We start with a 94-residue minibinder that lays one strand and one helix against its target, an acyl-ACP thioesterase N-terminal hotdog domain-containing protein from Flavobacteriia.

Here is the target: MSSAHYQMKVDVVLEHIDGLGHVNNVQYLFWVQEVAKAHWDALTASIEDAEGIWVVRNHFIEYKRPALLGNRLRIETVVKTVRGPLSERFVSIKNDVTDKLLVQCTTSWCYLELKNRRPMAVPETIQKLLLAD

And here is the starting design: DLFLDLEIEIKIFKKDGELKMNIDHYILDDFSDEDLPDGSIDVDIEVDEEDEDEIILRVRKESSSSGLTRKEANEIFKKALKVADKLLEELKGR

The two are predicted to dock like this:
């Protein structure tokens, strides 16, 4: 099984850029959600019975440094905790060349049962995958 | 599809020179580029400037007889984010 850690890399291109040559503030949030989905898809690729979906309850995002056109970003994520239906995920977005932190985000996700869309506890097998060292 | 009550609160603030945003409470769909016409959902976005370094956006859409689909909730969230982006830029420039 892969670790609780996951990463992806993104090249900053013109469609990401707003006004002053910086990445749009909201674009980082879309990347935060994208890396979370990619991590989940990777973890569940070997599991036929992943029968829930995740919805966001909260994002807390901190803007440390801007990303610029032509930057290569390293987007890293880890699940910090799982309690009942809730998980806490941390995402960092760094300049892949300089290793400087640009943005970080903590997201609270809620696991819902597919059939009734109600919160359900994350199954222990899935908790182990999310939190594996 | 589900018809949902929706409440979103976005707090935008600057602390120690760093810009931060907290977004509470919505049901997230996939970030799909599926088309809904602009303006197809009419919602009020309330903006409240708490002080020079803090702005709060609030959006509430209650289920009525028709309720909300997941796509409609996502469009409302995207509208709120457009407003938040403008306010983030304003606060950054102060």
């Amino acid at each position: 099984m892969s670790s609780a850690h996951y990463q992806m890399k993104v090249d900053v291109v013109l469609e990401h850029i707003d006004g002053l040559g910086h990445v749009n503030n909201v674009q980082y949030l879309f990347w935060v959600q994208e890396v979370a989905k990619a991590h989940w898809d990777a973890l569940t690729a070997s599991i036929e019975d992943a029968e829930g979906i995740w919805v966001v309850r909260n994002h807390f995002i901190e803007y440390k440094r801007p990303a610029l056109l032509g930057n290569r970003l390293r987007i890293e994520t880890v699940v910090k905790t799982v309690r009942g239906p809730l998980s806490e995920r941390f995402v960092s977005i760094k300049n892949d060349v300089t290793d400087k932190l640009l943005v970080q985000c903590t997201t609270s996700w809620c696991y819902l049962e597919l059939k009734n869309r109600r919160p359900m506890a994350v199954p222990e097998t899935i908790q182990k995958l999310l939190l594996a060292d | 599809d589900l018809f949902l009550d929706l409440e979103i609160e976005i707090k935008i603030f600057k602390k120690d020179g760093e810009l931060k945003m907290n977004i509470d409470h919505y049901i997230l769909d996939d970030f799909s580029d599926e088309d809904l016409p602009d303006g197809s959902i009419d919602v009020d976005i309330e903006v409240d400037e708490e002080d020079e370094d803090e702005i709060i956006l609030r959006v509430r859409k209650e289920s009525s007889s028709s309720g909300l689909t997941r796509k409609e909730a996502n469009e409302i969230f995207k509208k709120a984010l457009k407003v938040a982006d403008k306010l983030l830029e304003e606060l950054k420039g102060r």

Every structure and binding change we discuss is a computational prediction, not an experimental observation.

The binder's second strand pairs with an edge of the target's sheet: binder L19, M21, I23 and H25 form backbone hydrogen bonds with target Y63, I61, H59 and R57, respectively. Alongside, binder E18 and K20 form salt bridges with target K64 and E62. On the binder's helix, L81 nestles against target V26, L29 and F30, while D85 and E89 lie near target D18 and N25. Each candidate is built on the best design so far, which we call the template.

## Candidate 1: E7I

Following E7I, this binder is predicted to bind the target more strongly. Neither side chain keeps up any contact with the target from this spot on the first strand. Elsewhere, binder H25 settles against target V56 and R57, binder F31 meets target V55, and binder E89 loses its hydrogen bond to target N25. Isoleucine suits strands, so it may help indirectly by steadying the fold. E7I joins the template.

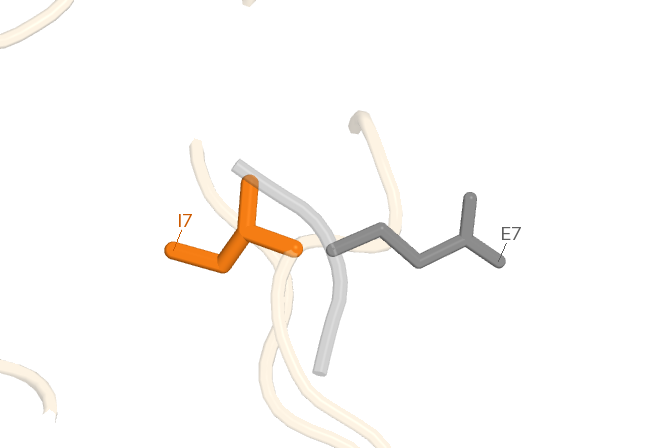
E7I is shown with the old side chain gray and the new one orange; target residues, blue in close-ups, are too distant to appear here. Each close-up shows one of several predicted models, with close polar atoms joined by dashes; the text counts only contacts that most of the models share.

## Candidate 2: F13G, H25F, L28R, L81K

Our model estimates that F13G, H25F, L28R and L81K together greatly diminish binding. It cannot place this binder reliably, so we reason from the old contacts. Glycine removes the ring that rested on target F60, and lysine brings charge to the greasy patch of target V26, L29 and F30. Either could hurt, and the template stays.

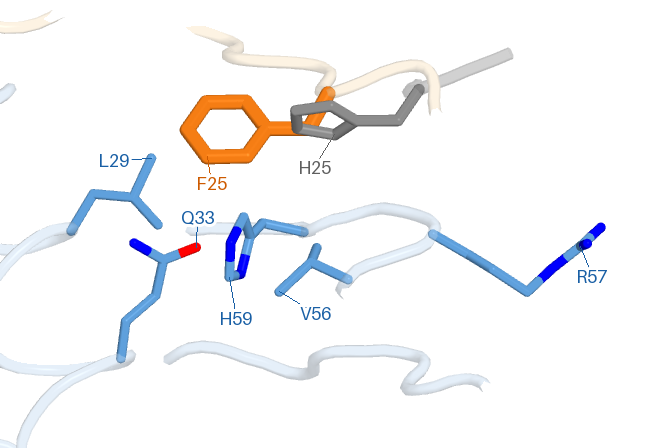
H25F is shown with target L29, Q33, V56, R57 and H59.

## Candidate 3: K20W, M21T, I23Q, D24T

Honestly, the K20W, M21T, I23Q, D24T mutant looks like a big step backward in the prediction, with no dependable bound arrangement. All four replacements sit on the pairing strand. Tryptophan cannot keep the salt bridge to target E62, and positions 21 and 23 turn polar beside target I61 and H59. Those are plausible costs, but we cannot separate them.

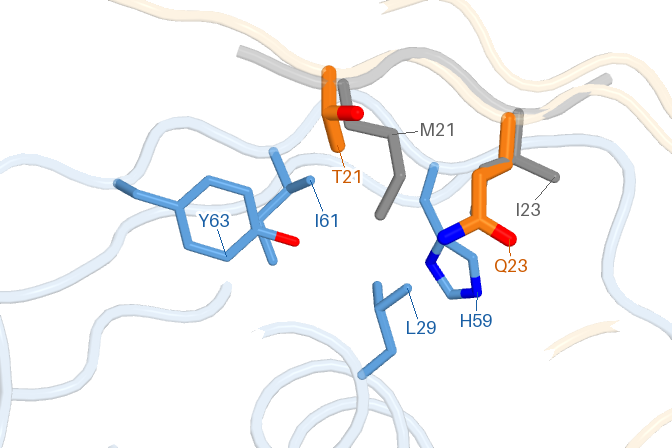
M21T and I23Q appear with target L29, H59, I61 and Y63.

## Candidate 4: E18K, K20R, I23V, H25K

Taken as a set, E18K, K20R, I23V and H25K appear to strongly disfavor predicted binding. Where the binder would sit is now uncertain. E18K puts a positive charge where glutamate paired with target K64, and H25K removes the ring lying against target V56 and R57. Repulsion is one suspect, though the milder replacements may contribute.

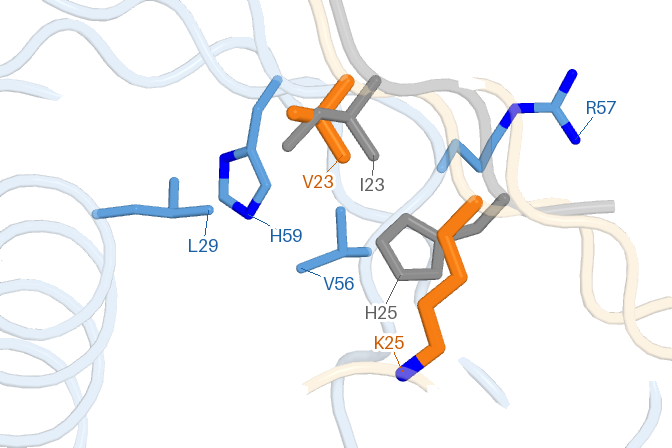
I23V and H25K are laid onto the template's pose, beside target L29, V56, R57 and H59.

## Candidate 5: D29Q, A73Q, E89K, K92E

Predicted binding after D29Q, A73Q, E89K and K92E is better than that of the template. On the helix, E89 held a negative charge near target D18, whereas K89 rests against target D18 and L20, presumably easing that repulsion. Binder E92 keeps its predecessor's hydrogen bond to target H22 and adds one to N25.

In the binder's loop, D29 only grazed target R117, while Q29 makes a backbone hydrogen bond with target V56. Position 73 stays clear of the target. Some packing is lost, between binder F31 and target V55 and L112, and between binder L88 and target N25. No single replacement can take the credit, and all four enter the template.

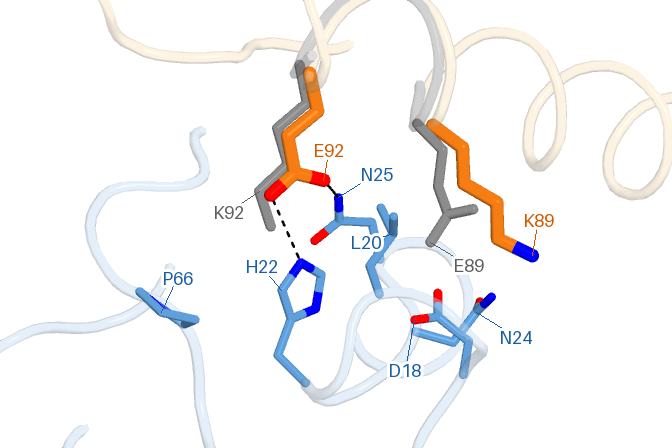
E89K and K92E are shown with target D18, L20, H22, N24, N25 and P66.

## Candidate 6: S64P

Following S64P, this binder is expected to bind about as strongly as before. Neither serine nor proline engages the target from this loop. Elsewhere, binder D30 gains a salt bridge with target R117, but that brings no clear benefit, so we keep serine.

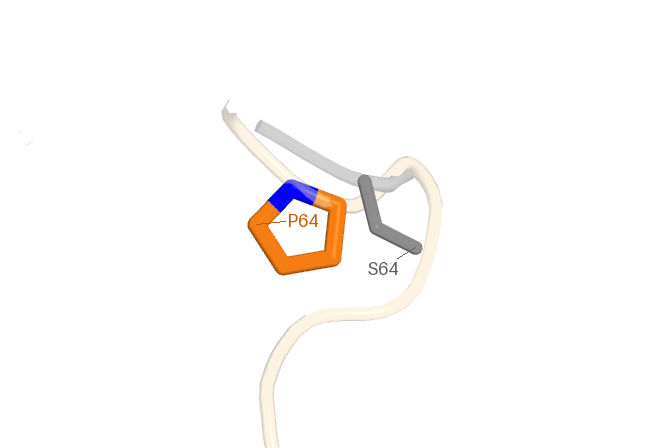
S64P is shown with no target residue near enough to draw.

## Candidate 7: D24N

Our model estimates that D24N leaves binding essentially unchanged. Aspartate and asparagine both hydrogen-bond from the pairing strand to target N58, which suggests that the negative charge is dispensable. The template keeps D24.

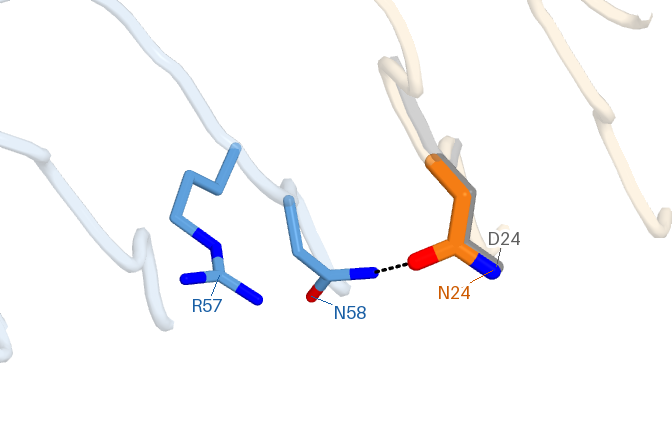
D24N appears beside target R57 and N58.

## Candidate 8: K20L, F31M, L81F, E92R

Honestly, the K20L, F31M, L81F, E92R mutant looks like a major setback for predicted binding, and its placement is unreliable. Leucine gives up the salt bridge to target E62. Phenylalanine may be too bulky against target V26, L29 and F30, and arginine may disturb the hydrogen bonds to target H22 and N25. We keep none of them.

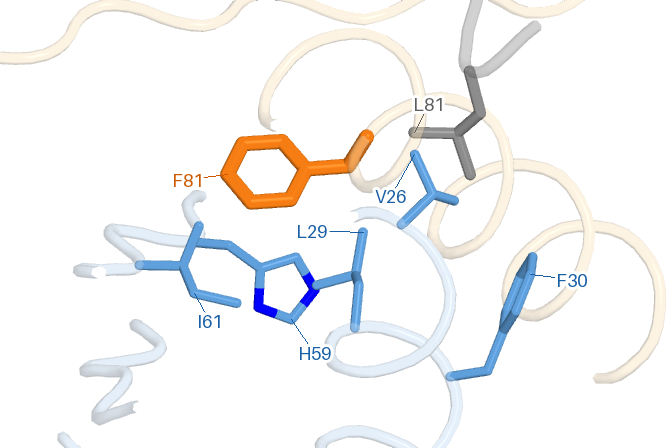
L81F is laid onto the template's pose, among target V26, L29, F30, H59 and I61.

## Candidate 9: K20R, F31L, F77R, D85R

Taken together, K20R, F31L, F77R and D85R appear to disfavor binding heavily in the model, which finds no convincing complex. In the template, binder F77 leans on target L29, and binder D85 touches target V26 and hydrogen-bonds to target N24. Long, charged arginines may fit poorly there, even though D85R removes a like charge near target D18.

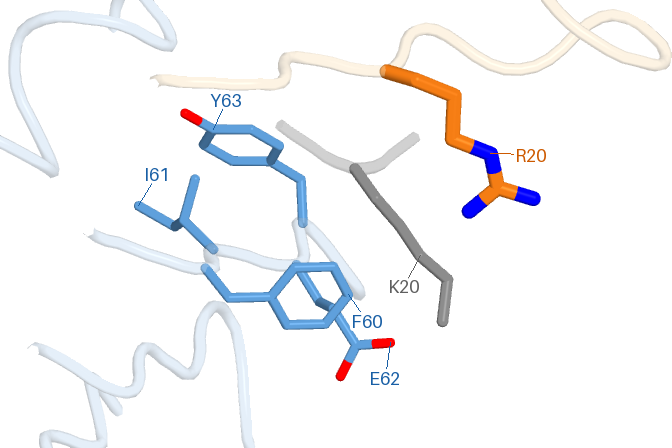
K20R is shown with target F60, I61, E62 and Y63.

## Candidate 10: E18A, K20L, N22S, F31L

Computed binding after E18A, K20L, N22S and F31L is far worse than that of the template. We have no trustworthy structure, but alanine and leucine cannot form the strand's salt bridges to target K64 and E62. Serine also shortens a side chain that reached target N58 and F60. These losses may add up.

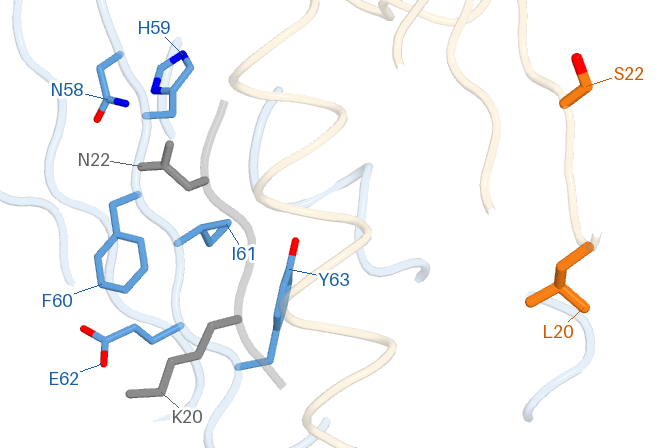
K20L and N22S are laid onto the template's pose, along target N58 through Y63.

## Candidate 11: M21Y, I23R, D24E, F31L

Following M21Y, I23R, D24E and F31L, this binder is predicted to bind much more weakly, with no settled position on the target. Binder M21 and I23 lay their side chains against target I61 and H59 while their backbones pair with the same residues. A broad tyrosine and a charged arginine could crowd that seam.

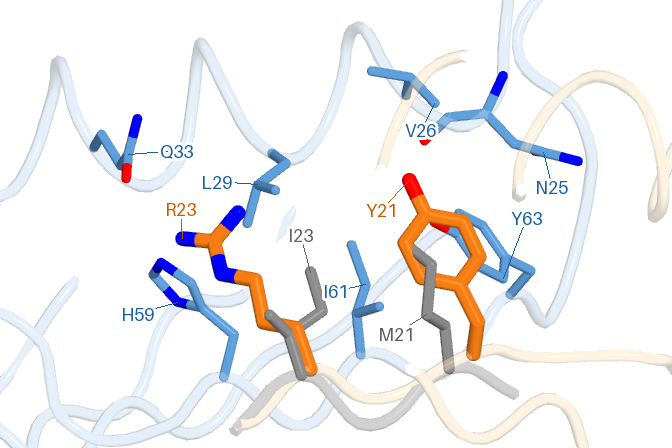
I23R and M21Y are laid onto the template's pose, with target residues including L29, H59, I61 and Y63.

## Candidate 12: N22E

Our model estimates that N22E makes little difference to binding. Like asparagine, glutamate at this strand position hydrogen-bonds to target N58 and lies against target F60. The extra length and charge seem tolerated, and the template keeps N22.

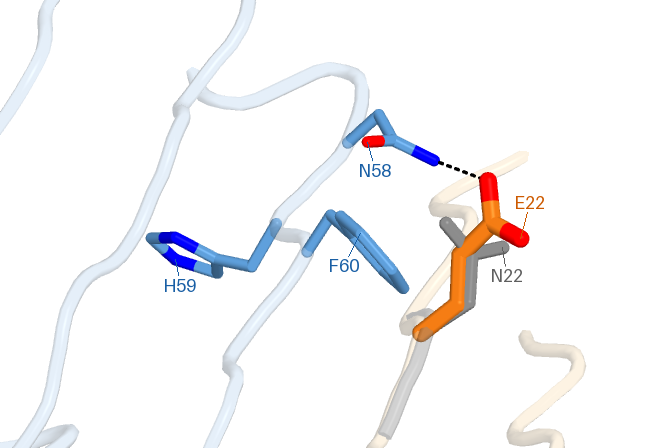
N22E appears with target N58, H59 and F60.

## Candidate 13: M21P, N22F, Q29Y, F31Y

Honestly, the M21P, N22F, Q29Y, F31Y mutant looks like a long step backward in the model, which cannot dock it with confidence. Proline lacks an amide hydrogen and fits strands poorly, so it probably disrupts pairing with target I61. But phenylalanine also removes the polar side chain beside target N58, and the loop tyrosines may matter too.

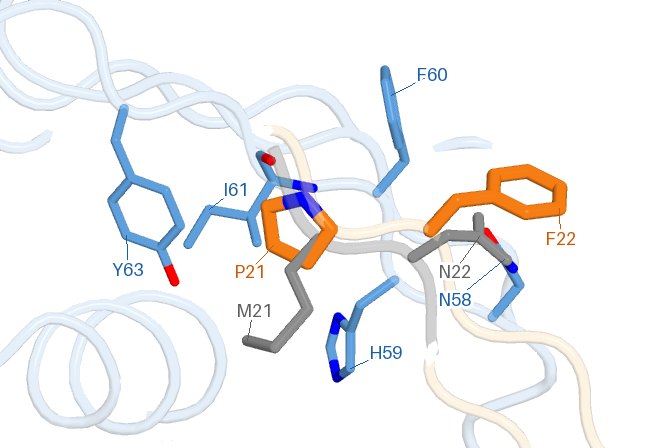
N22F and M21P are laid onto the template's pose, beside target N58, H59, F60, I61 and Y63.

## Candidate 14: L19A, K20M, D24Y, D30S

As a group, L19A, K20M, D24Y and D30S appear to sharply disfavor predicted binding. Here we do have contacts to inspect. Binder A19 keeps the backbone bond to target Y63 but loses leucine's packing there. Binder M20 still touches target F60 and E62, without the salt bridge, and binder Y24 meets target N58 without the hydrogen bond. Position 30 only skims the target either way.

Elsewhere, binder M21 and I23 gain contact with target Y63 and L29, and binder D85 moves its hydrogen bond from target N24 to N25. Binder L81 and K89 lose their hold on target F30 and D18. Backbone pairing alone, it seems, is not enough.

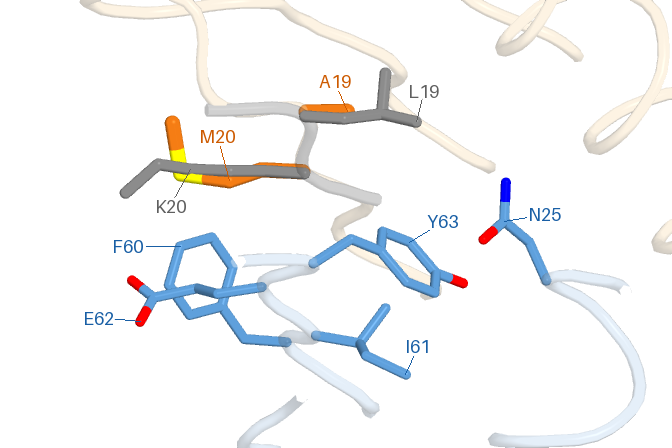
K20M and L19A are shown with target N25 and F60 through Y63.

## Candidate 15: S65P

Modelled binding after S65P is on par with that of the template. This loop position has no lasting contact with the target before or after, so stiffening it apparently offers little. Serine stays.

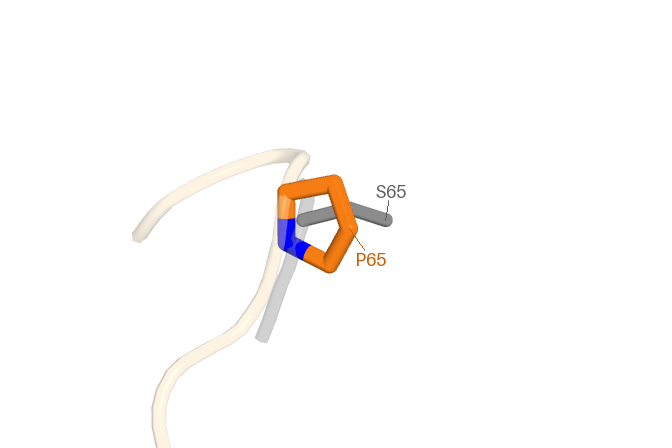
S65P is shown with no target residue within drawing range.

## Candidate 16: F31Y

Following F31Y, this binder is predicted to bind about as well as before. Phenylalanine in this loop only brushes target Q33, and tyrosine makes no persistent contact. That suggests F31Y alone does not explain candidate 13. We keep F31.

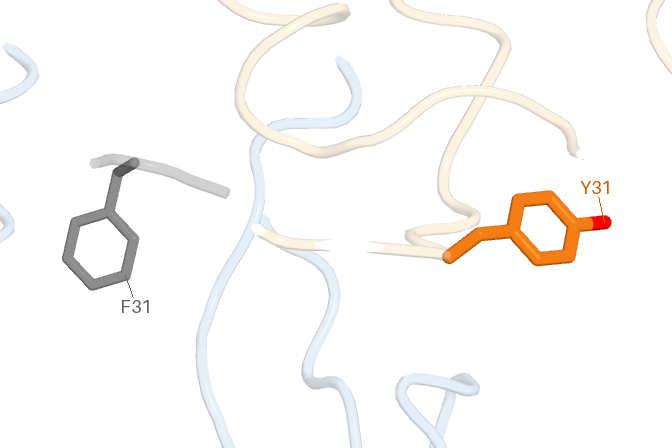
F31Y is shown with the old binder laid onto the new pose and no target residue close enough to draw.

## Candidate 17: H25S

Our model estimates that H25S leaves binding about the same. Serine gives up histidine's packing against target V56 and R57 but retains the backbone hydrogen bond with R57. At this end of the binder's strand, the backbone may matter more than the ring. The template keeps H25.

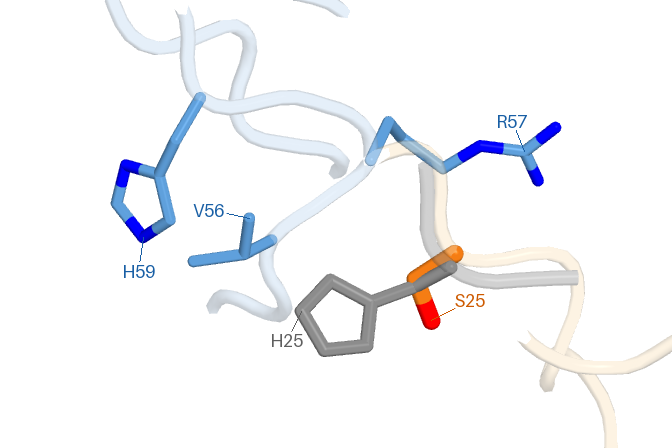
H25S appears beside target V56, R57 and H59.

## What this target wants

The best design overall is candidate 5, which carries E7I, D29Q, A73Q, E89K and K92E. It is predicted to bind better than the starting design, with a confidently modelled interface.

Here is its sequence: DLFLDLIIEIKIFKKDGELKMNIDHYILQDFSDEDLPDGSIDVDIEVDEEDEDEIILRVRKESSSSGLTRKEQNEIFKKALKVADKLLKELEGR

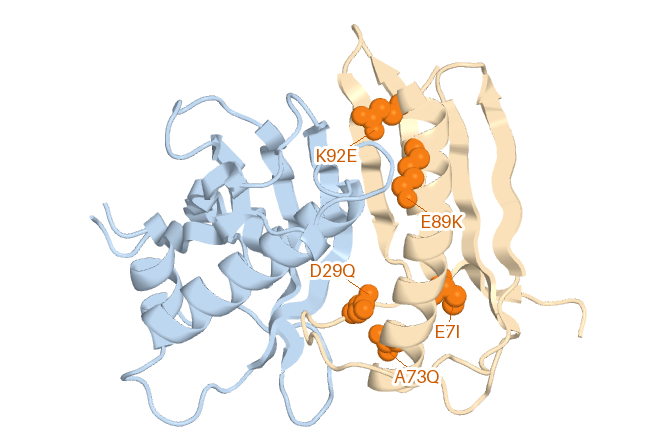
The whole final complex has the target in pale blue and the binder in pale orange, with side chains that differ from the start as orange spheres.

The predictions favor a strand paired with target R57 through Y63, followed by a loop whose backbone reaches target V56. Along that strand, they favor hydrophobic binder residues like L19, M21 and I23, with acidic E18 and basic K20 opposite target K64 and E62. Binder positions 22 and 24 accept other polar side chains that keep hydrogen-bonding to target N58, and positions 25 and 31 also have some latitude. Away from the interface, isoleucine is favored over glutamate at binder position 7.

On the binder's helix, the favored arrangement sets hydrophobic F77 and L81 against the patch around target L29, with D85 hydrogen-bonding to target N24. Farther along, it has a lysine at 89 beside target D18, and a hydrogen-bonding side chain at 92 for target H22 and N25.

The cautions come from grouped replacements, so each is an inference. Every candidate that replaces binder K20, M21, I23 or L81 fares far worse, even when K20 becomes arginine. The predictions therefore favor preserving the salt bridges, keeping proline out of the pairing strand, and avoiding new charge or bulk where the hydrophobic surfaces meet.